The target is a pentapeptide repeat-containing protein from Bacteroidota.

Target sequence: MFSFKFDNCIMDYCTFYGTKLDKTHFIKCSLKEVDFSEANLSSSFFTESDLTGALFSNTNLQKTNFRTATNFAIDPEFNKMKEAKFNSFQLEGLLYKYGLDVE

Starting antibody Fv, numbered sequentially along each chain: VH: QVQLVQSGGEVKKPGASVKVSCKASGYTFTSHEMSWVRQAPGQGLEWMGWINPRSGRTNYEQKFQGRVTMTTDTSTGTAYMELRSLTSDDTAVYYCARLEPLKVFPMTMFVMGVWGQGTTVTVSS VL: DIQLTQSPDSLAVSLGERATINCKSSQSLLQSIASGNRFAWYQQKPGQPPKLLIYWASTRASGVPDRFSGSGSGTDFTLTISSLQAEDVAVYYCQQDLARRWTFGGGTKVDIK

A model of the two together, with the target as the first chain:
């Protein structure tokens, strides 16, 4: 089993579709508009990483750590999210599809 | 074997709409995204957009934004492309093409690996 | 948007001779972390839909004869047909898929001299 570390990388618009990325660390990365659809990201970390527009569809996010990640929008109905880790102030990113008026 | 069979050619007047169908067979319809590409007479290929049949998510080329609607019917395995407010500049052969994810780890590129036979749409006054 | 410029617009090559088609991108298609180029070649015979030939700039698609090869990186790409056959008469298109937004080159028509 390989585990990868990406530190301070600009990976905007990259496509990790269907890729095995379990236990992968993204540290201070720009991940704008990245396609993680169908990927395995279980037990991975998005440490201080910008996920603006990143796509998660049918993605394994079990135990994935988003606590310091920013700007994500993830539909829990289309992803495996058991034990995924979040900061309590960022949970609106899991409800984006409902168009809530949040203050 | 994977096959994409498109609806027959159509003649339309300016201002009308056209809806082209693309029936897929030989694979699980929701496993691949579908792209639409057109080709005007004597011209090159022009990408119009793609649709994910599992989620319904679309991505349209800017030129077509507001005039195109792509949909799917997963019960019949059929993709649709509707183009509205037609002009003579829309005269073309319209293709559906299945998007194939091809990996060089850890990255994926998408190619148009399977194409429909094309649907000729003629817009004339 | 990323522009792809093909040259020449057309060429005529004797049977069994080498055909060379070039495509230039307005920006780099190289994905540095994987060292892969988001670039492909398609063949379109008269009256037919396009057919994939080469992906990742140099990898032949399944069933594509060895006489087809792709090369280049970054902004400059080449399709070579090492020994032109009668069945290779077609228009050839380059394509990029960066950010999952496709553009095609204008095409190169290959004929037998």
């Amino acid at each position: 089993m390989f585990s990868f570390k990406f530190d301070n990388c600009i990976m905007d618009y990259c496509t990790f579709y269907g890729t095995k990325l379990d236990k992968t660390h993204f540290i201070k990365c720009s991940l704008k508009e990245v396609d993680f659809s169908e990927a395995n990201l279980s037990s991975s970390f998005f440490t201080e990483s910008d996920l603006t527009g990143a796509l998660f569809s049918n993605t394994n996010l079990q135990k994935t750590n988003f606590r310091t990640a920013t700007n994500f929008a993830i539909d829990p109905e289309f992803n495996k999210m058991k034990e995924a880790k979040f900061n309590s102030f960022q949970l609106e990113g899991l409800l984006y599809k409902y168009g809530l008026d949040v203050e | 074997q994977v096959q994409l069979v498109q609806s027959g050619g159509e003649v339309k007047k300016p201002g009308a709409s056209v809806k082209v169908s693309c029936k897929a067979s030989g694979y699980t319809f929701t496993s691949h995204e579908m792209s639409w590409v057109r080709q005007a007479p004597g011209q090159g290929l022009e990408w119009m957009g793609w649709i994910n049949p599992r989620s319904g998510r679309t991505n349209y080329e800017q030129k077509f934004q507001g005039r195109v609607t792509m949909t799917t019917d997963t019960s019949t395995g059929t993709a649709y492309m509707e183009l509205r407010s037609l002009t003579s500049d829309d005269t073309a052969v319209y293709y559906c093409a299945r998007l194939e994810p091809l990996k060089v780890f850890p990255m994926t590129m998408f190619v148009m690996g399977v194409w429909g036979q094309g649907t000729t749409v003629t817009v004339s006054s | 948007d990323i522009q792809l410029t093909q040259s020449p617009d057309s060429l005529a090559v004797s049977l069994g001779e080498r055909a060379t088609i070039n495509c230039k991108s307005s920006q780099s298609l190289l994905q540095s972390i994987a060292s892969g180029n988001r670039f492909a070649w398609y063949q379109q015979k008269p009256g037919q839909p396009p057919k994939l030939l080469i992906y990742w700039a140099s990898t032949r698609a399944s069933g594509v004869p060895d006489r087809f090869s792709g090369s280049g990186s970054g902004t400059d790409f080449t399709l070579t047909i090492s020994s032109l056959q009668a069945e290779d008469v077609a228009v050839y298109y380059c394509q990029q898929d960066l950010a999952r937004r496709w553009t095609f080159g204008g095409g190169t028509k290959v004929d037998i001299k």

All structures and binding effects described here come from computation, not experiment.

## Trial 1

Heavy K103E + T108V and light R38Y + A99G were combined. Heavy Lys103 had hydrogen-bonded to target Gly18, and heavy Thr108 to the backbone of Thr15 and Tyr17. Light Arg38 had bonded to target Thr15, while light Ala99 rested against Tyr13.

The variant scored above the start and became the parent. Gly99 and Tyr38 bonded to the target backbone at Tyr13 and Thr15, respectively. Val108 kept only the Thr15 bond, and Glu103 merely grazed target Thr19. The new backbone bonds may have helped, but no substitution was isolated.

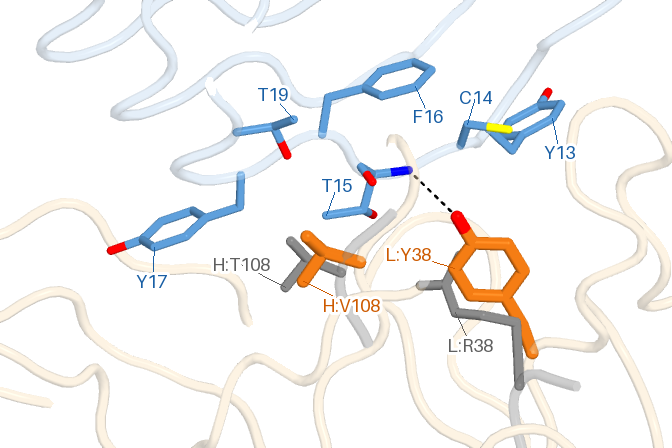
Heavy T108V and light R38Y near target Thr15 and Tyr17, with old side chains gray, new ones orange and target residues blue. Each close-up shows one of several predicted models, with close polar atoms joined by dashes; the discussion ignores those that don't recur across predictions.

## Trial 2

Light A34I enlarged a CDR-L1 residue with no lasting target contact. Predicted binding was essentially unchanged, and the parent stayed. Ile34 did not engage the target either, and nearby gains and losses perhaps cancelled.

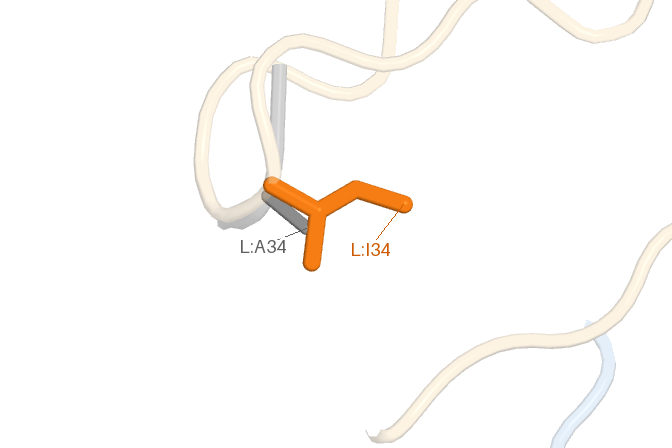
Light A34I, with no target residue close enough to draw.

## Trial 3

Heavy F105K accompanied light Q31G + L98I + R100G. Heavy Phe105 had touched target Phe4 and Thr19. Light Gln31 had contacted target Asp12 and Cys14, light Leu98 lay against Tyr13, and light Arg100 formed a salt bridge with Asp35.

The set scored far below the parent and was dropped. No reliable complex emerged; removing aromatic packing and a salt bridge together may have cost too much.

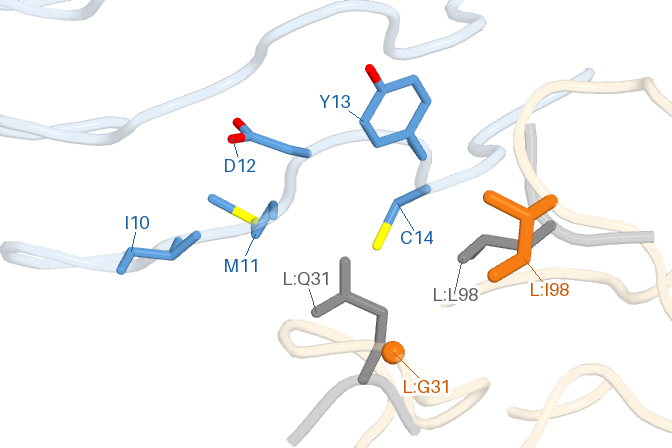
Light Q31G + L98I laid onto the parent's pose, near target Asp12, Tyr13 and Cys14.

## Trial 4

Heavy E33F + R54K + P106V came with light Q31I. Heavy Glu33 had grazed target Tyr17, heavy Arg54 paired with Glu38, and heavy Pro106 contacted Phe6, Phe16 and Thr19. Light Gln31 had met target Asp12 and Cys14.

The variant scored level with the parent, which was retained. Phe33 packed against target Tyr17, Lys54 preserved the salt bridge, Val106 met Phe4, Phe16 and Leu21, and Ile31 touched Cys14. Helpful and harmful changes may have offset each other.

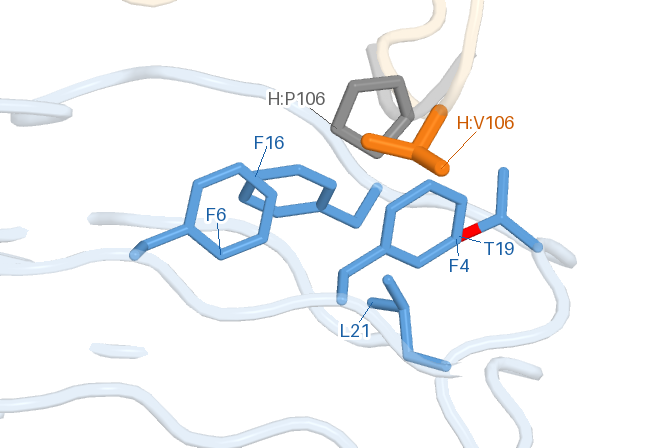
Heavy P106V among target Phe4, Phe6, Phe16 and Leu21.

## Trial 5

Light Q31I alone replaced the glutamine that bonded to target Asp12's backbone and touched Cys14. It was predicted to improve binding and was carried forward. Ile31 gave up the bond but stayed against Cys14, suggesting that nonpolar packing was worth more here.

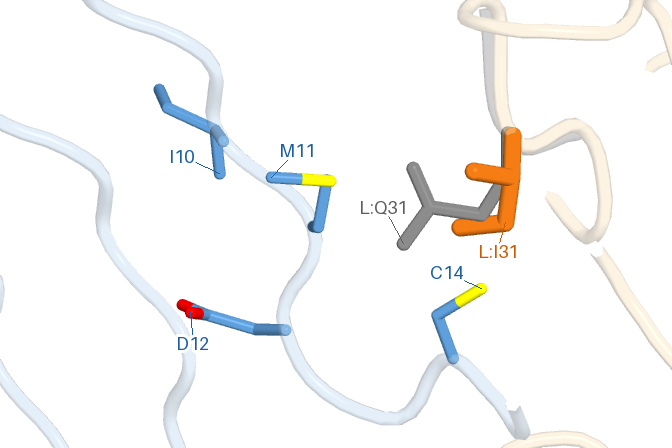
Light Q31I beside target Asp12 and Cys14.

## Trial 6

Light I33F + Y38N altered CDR-L1. Ile33 had occupied a hydrophobic patch of target Phe6, Cys9, Met11 and Phe16, while Tyr38 touched Cys14 and bonded to Thr15's backbone.

The pair scored below the parent and was discarded. Phe33 remained on the patch, but Asn38, probably too short, lost steady contact. Heavy Phe105 and Pro106 also let go of target Thr19.

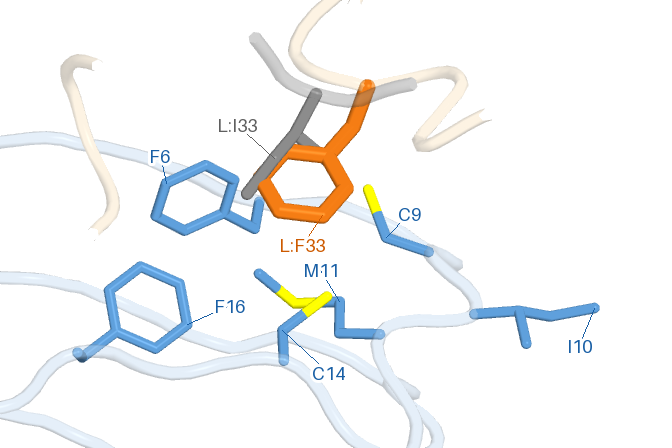
Light I33F against target Phe6, Met11, Cys14 and Phe16.

## Trial 7

Heavy P106L + F110N joined light I33V + Y38H. Heavy Pro106 had made a backbone bond to target Thr19, and heavy Phe110 had covered Thr15 and Tyr17. Light Ile33 had occupied the hydrophobic patch, and light Tyr38 met target Cys14 and Thr15.

Predicted binding was severely impaired, so the parent stood. No dependable binding arrangement was found. Replacing two aromatic contacts with smaller polar residues was one plausible cause.

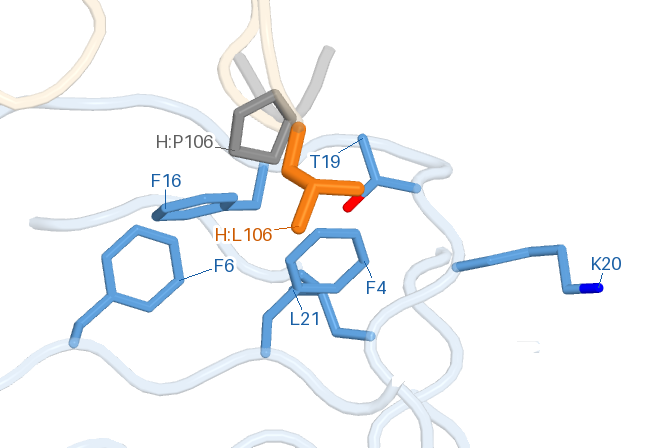
Heavy P106L near target Phe6, Phe16 and Thr19.

## Trial 8

Heavy M107L + V108S were paired with light I31Q + I33V. Heavy Met107 and light Ile31 had touched target Cys14, heavy Val108 lay against Thr15 and Tyr17, and light Ile33 occupied the patch.

This combination scored below the parent and was set aside. Leu107 added target Phe16, Ser108 traded packing for a bond to Tyr17's backbone, and Val33 retained only Phe6 and Met11. Gln31 still touched Cys14, but undoing trial 5's gain probably contributed.

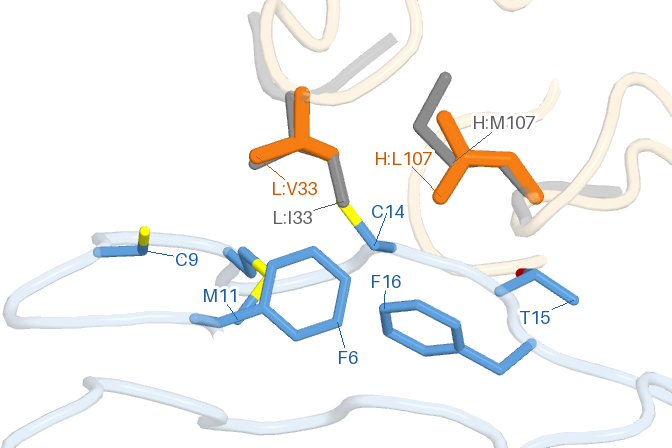
Light I33V and heavy M107L near target Phe6, Met11, Cys14 and Phe16.

## Trial 9

Light I31A + Y38F trimmed two residues touching target Cys14; Tyr38 had also bonded to Thr15. The prediction was impaired binding, and neither was kept. Ala31 lost contact, while Phe38 still touched Cys14 without the hydrogen bond. Either loss could have mattered.

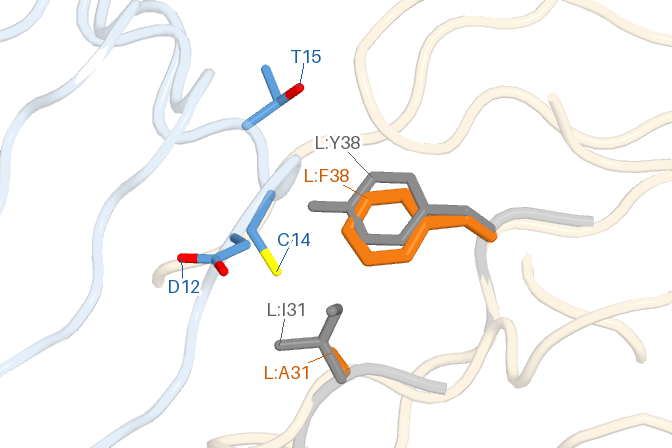
Light I31A + Y38F beside target Cys14 and Thr15.

## Trial 10

Heavy M107I and light I33V changed the methionine touching target Cys14 and the isoleucine on the hydrophobic patch.

Scoring above the parent, this pair replaced it. Ile107 reached both Cys14 and Phe16, while Val33 kept Phe6, Cys9 and Met11 but released Phe16. Heavy Pro106 gained target Phe6. The two loops may have shared the patch more snugly, though neither substitution was tried alone.

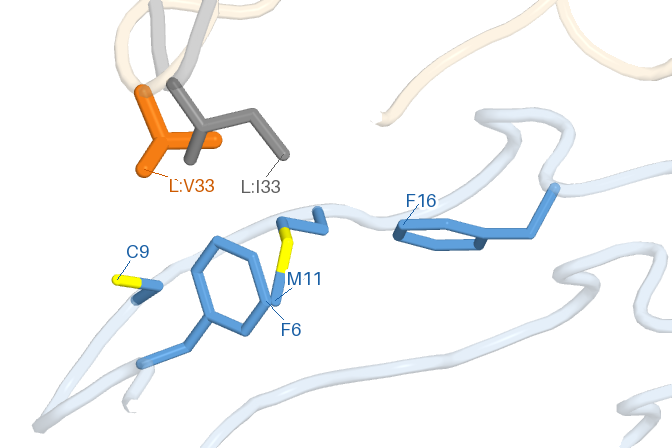
Light I33V by target Phe6, Cys9, Met11 and Phe16.

## Trial 11

Light Y38F removed just the hydroxyl from the tyrosine contacting target Cys14 and Thr15. It scored below the parent and was not adopted. The ring still packed against Cys14, pointing to the missing bond to Thr15's backbone as the cost.

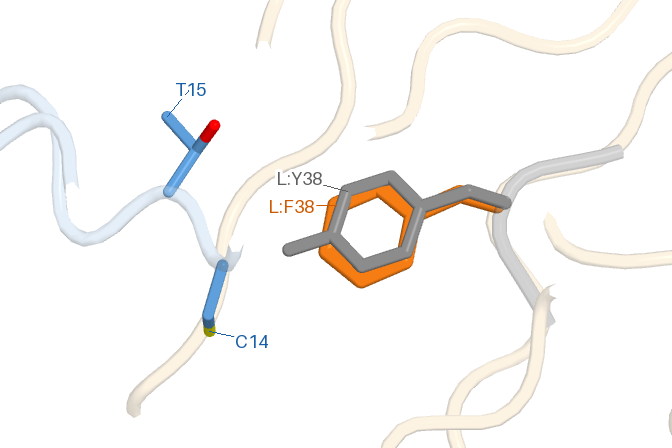
Light Y38F next to target Cys14 and Thr15.

## Trial 12

Heavy E33L replaced a CDR-H1 glutamate that only brushed target Tyr17. The substitution was predicted to impair binding, leaving the parent in place. Leu33 brushed Tyr17 just as lightly, so the contacts did not explain the decline.

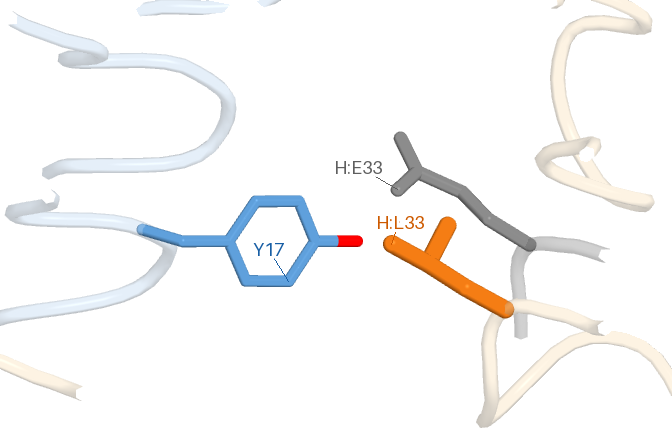
Heavy E33L near target Tyr17.

## Trial 13

Heavy R54E + P106K were combined with light Y38I + G99D. Heavy Arg54 had paired with target Glu38, and heavy Pro106 lay against Phe6 and Phe16. Light Tyr38 and Gly99 had bonded to the target backbone at Thr15 and Tyr13.

The variant fell far below the parent and was abandoned, with no credible complex predicted. Likely liabilities included an acid facing target Glu38, a charge on the hydrophobic patch and the lost tyrosine hydroxyl.

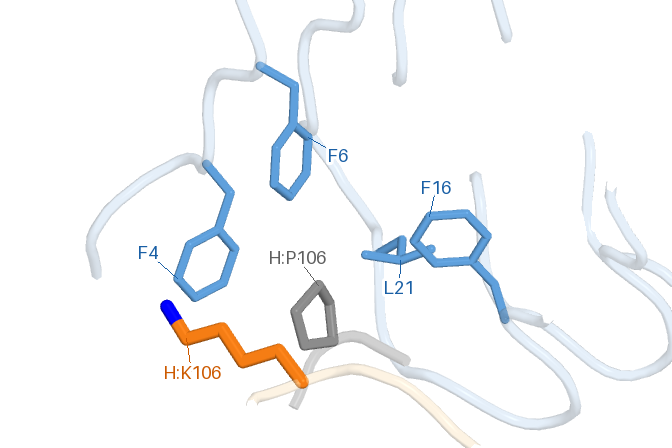
Heavy P106K laid onto the parent's pose, near target Phe6 and Phe16.

## Trial 14

Heavy P106A + F110W altered CDR-H3, where Pro106 had touched target Phe6 and Phe16, and Phe110 had touched Tyr17. The pair scored far below the parent and was not kept. Ala106 met Phe4 and Phe16, and Trp110 stayed on Tyr17. These contacts hardly explained so large a drop; a looser loop or an oversized ring might have been responsible.

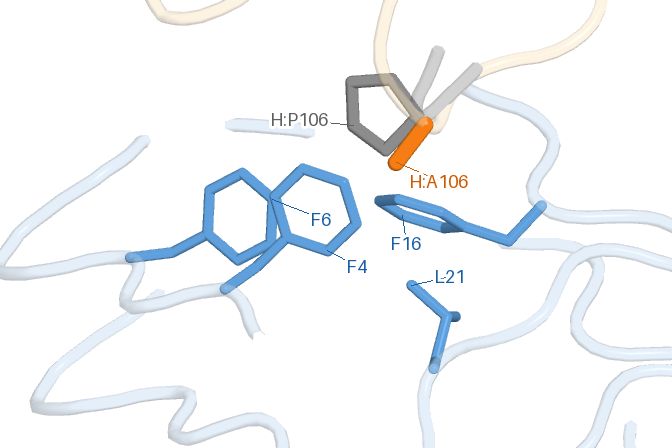
Heavy P106A among target Phe4, Phe6 and Phe16.

## Trial 15

Heavy R54K and light R100S replaced the arginines paired with target Glu38 and Asp35, respectively. Predicted binding was greatly impaired, and the parent remained. Neither new residue held a steady contact, although heavy Glu33 gained a bond to target Tyr17. Losing both salt bridges was the likely cause. Lysine had kept the Glu38 bridge in trial 4, so its effect seemed to depend on context.

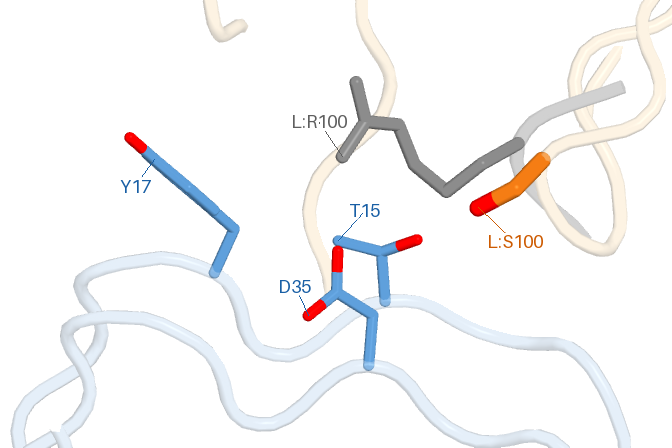
Light R100S near target Thr15 and Asp35.

## What the target wants

The best design came from trial 10 and carried heavy K103E + M107I + T108V and light Q31I + I33V + R38Y + A99G. It scored far above the start, with moderate confidence in its modelled interface.

Final sequence: VH: QVQLVQSGGEVKKPGASVKVSCKASGYTFTSHEMSWVRQAPGQGLEWMGWINPRSGRTNYEQKFQGRVTMTTDTSTGTAYMELRSLTSDDTAVYYCARLEPLEVFPIVMFVMGVWGQGTTVTVSS VL: DIQLTQSPDSLAVSLGERATINCKSSQSLLISVASGNYFAWYQQKPGQPPKLLIYWASTRASGVPDRFSGSGSGTDFTLTISSLQAEDVAVYYCQQDLGRRWTFGGGTKVDIK

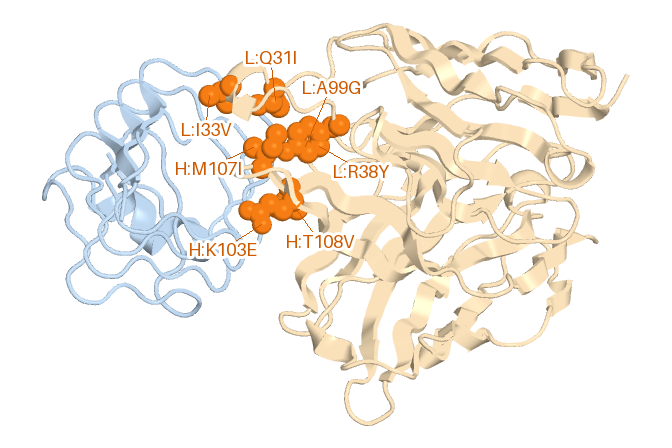
The final complex, with the target pale blue, the binder pale orange and substituted side chains as orange spheres.

The predictions favored nonpolar coverage of target Phe4, Phe6, Cys9, Met11, Cys14 and Phe16, supplied by heavy Phe105, Pro106 and Ile107 and light Ile31 and Val33. Heavy Phe110 and light Leu98 covered target Tyr17 and Tyr13. Favored designs also bonded to the target backbone through light Gly99, heavy Val108 and the hydroxyl of light Tyr38, and paired heavy Arg54 and light Arg100 with target Glu38 and Asp35.

Single substitutions supported isoleucine at light 31, tyrosine at light 38 and glutamate over leucine at heavy 33. Combined changes argued less directly against putting charge on the hydrophobic patch, giving up the salt bridges, or replacing heavy Pro106 and Phe110 together.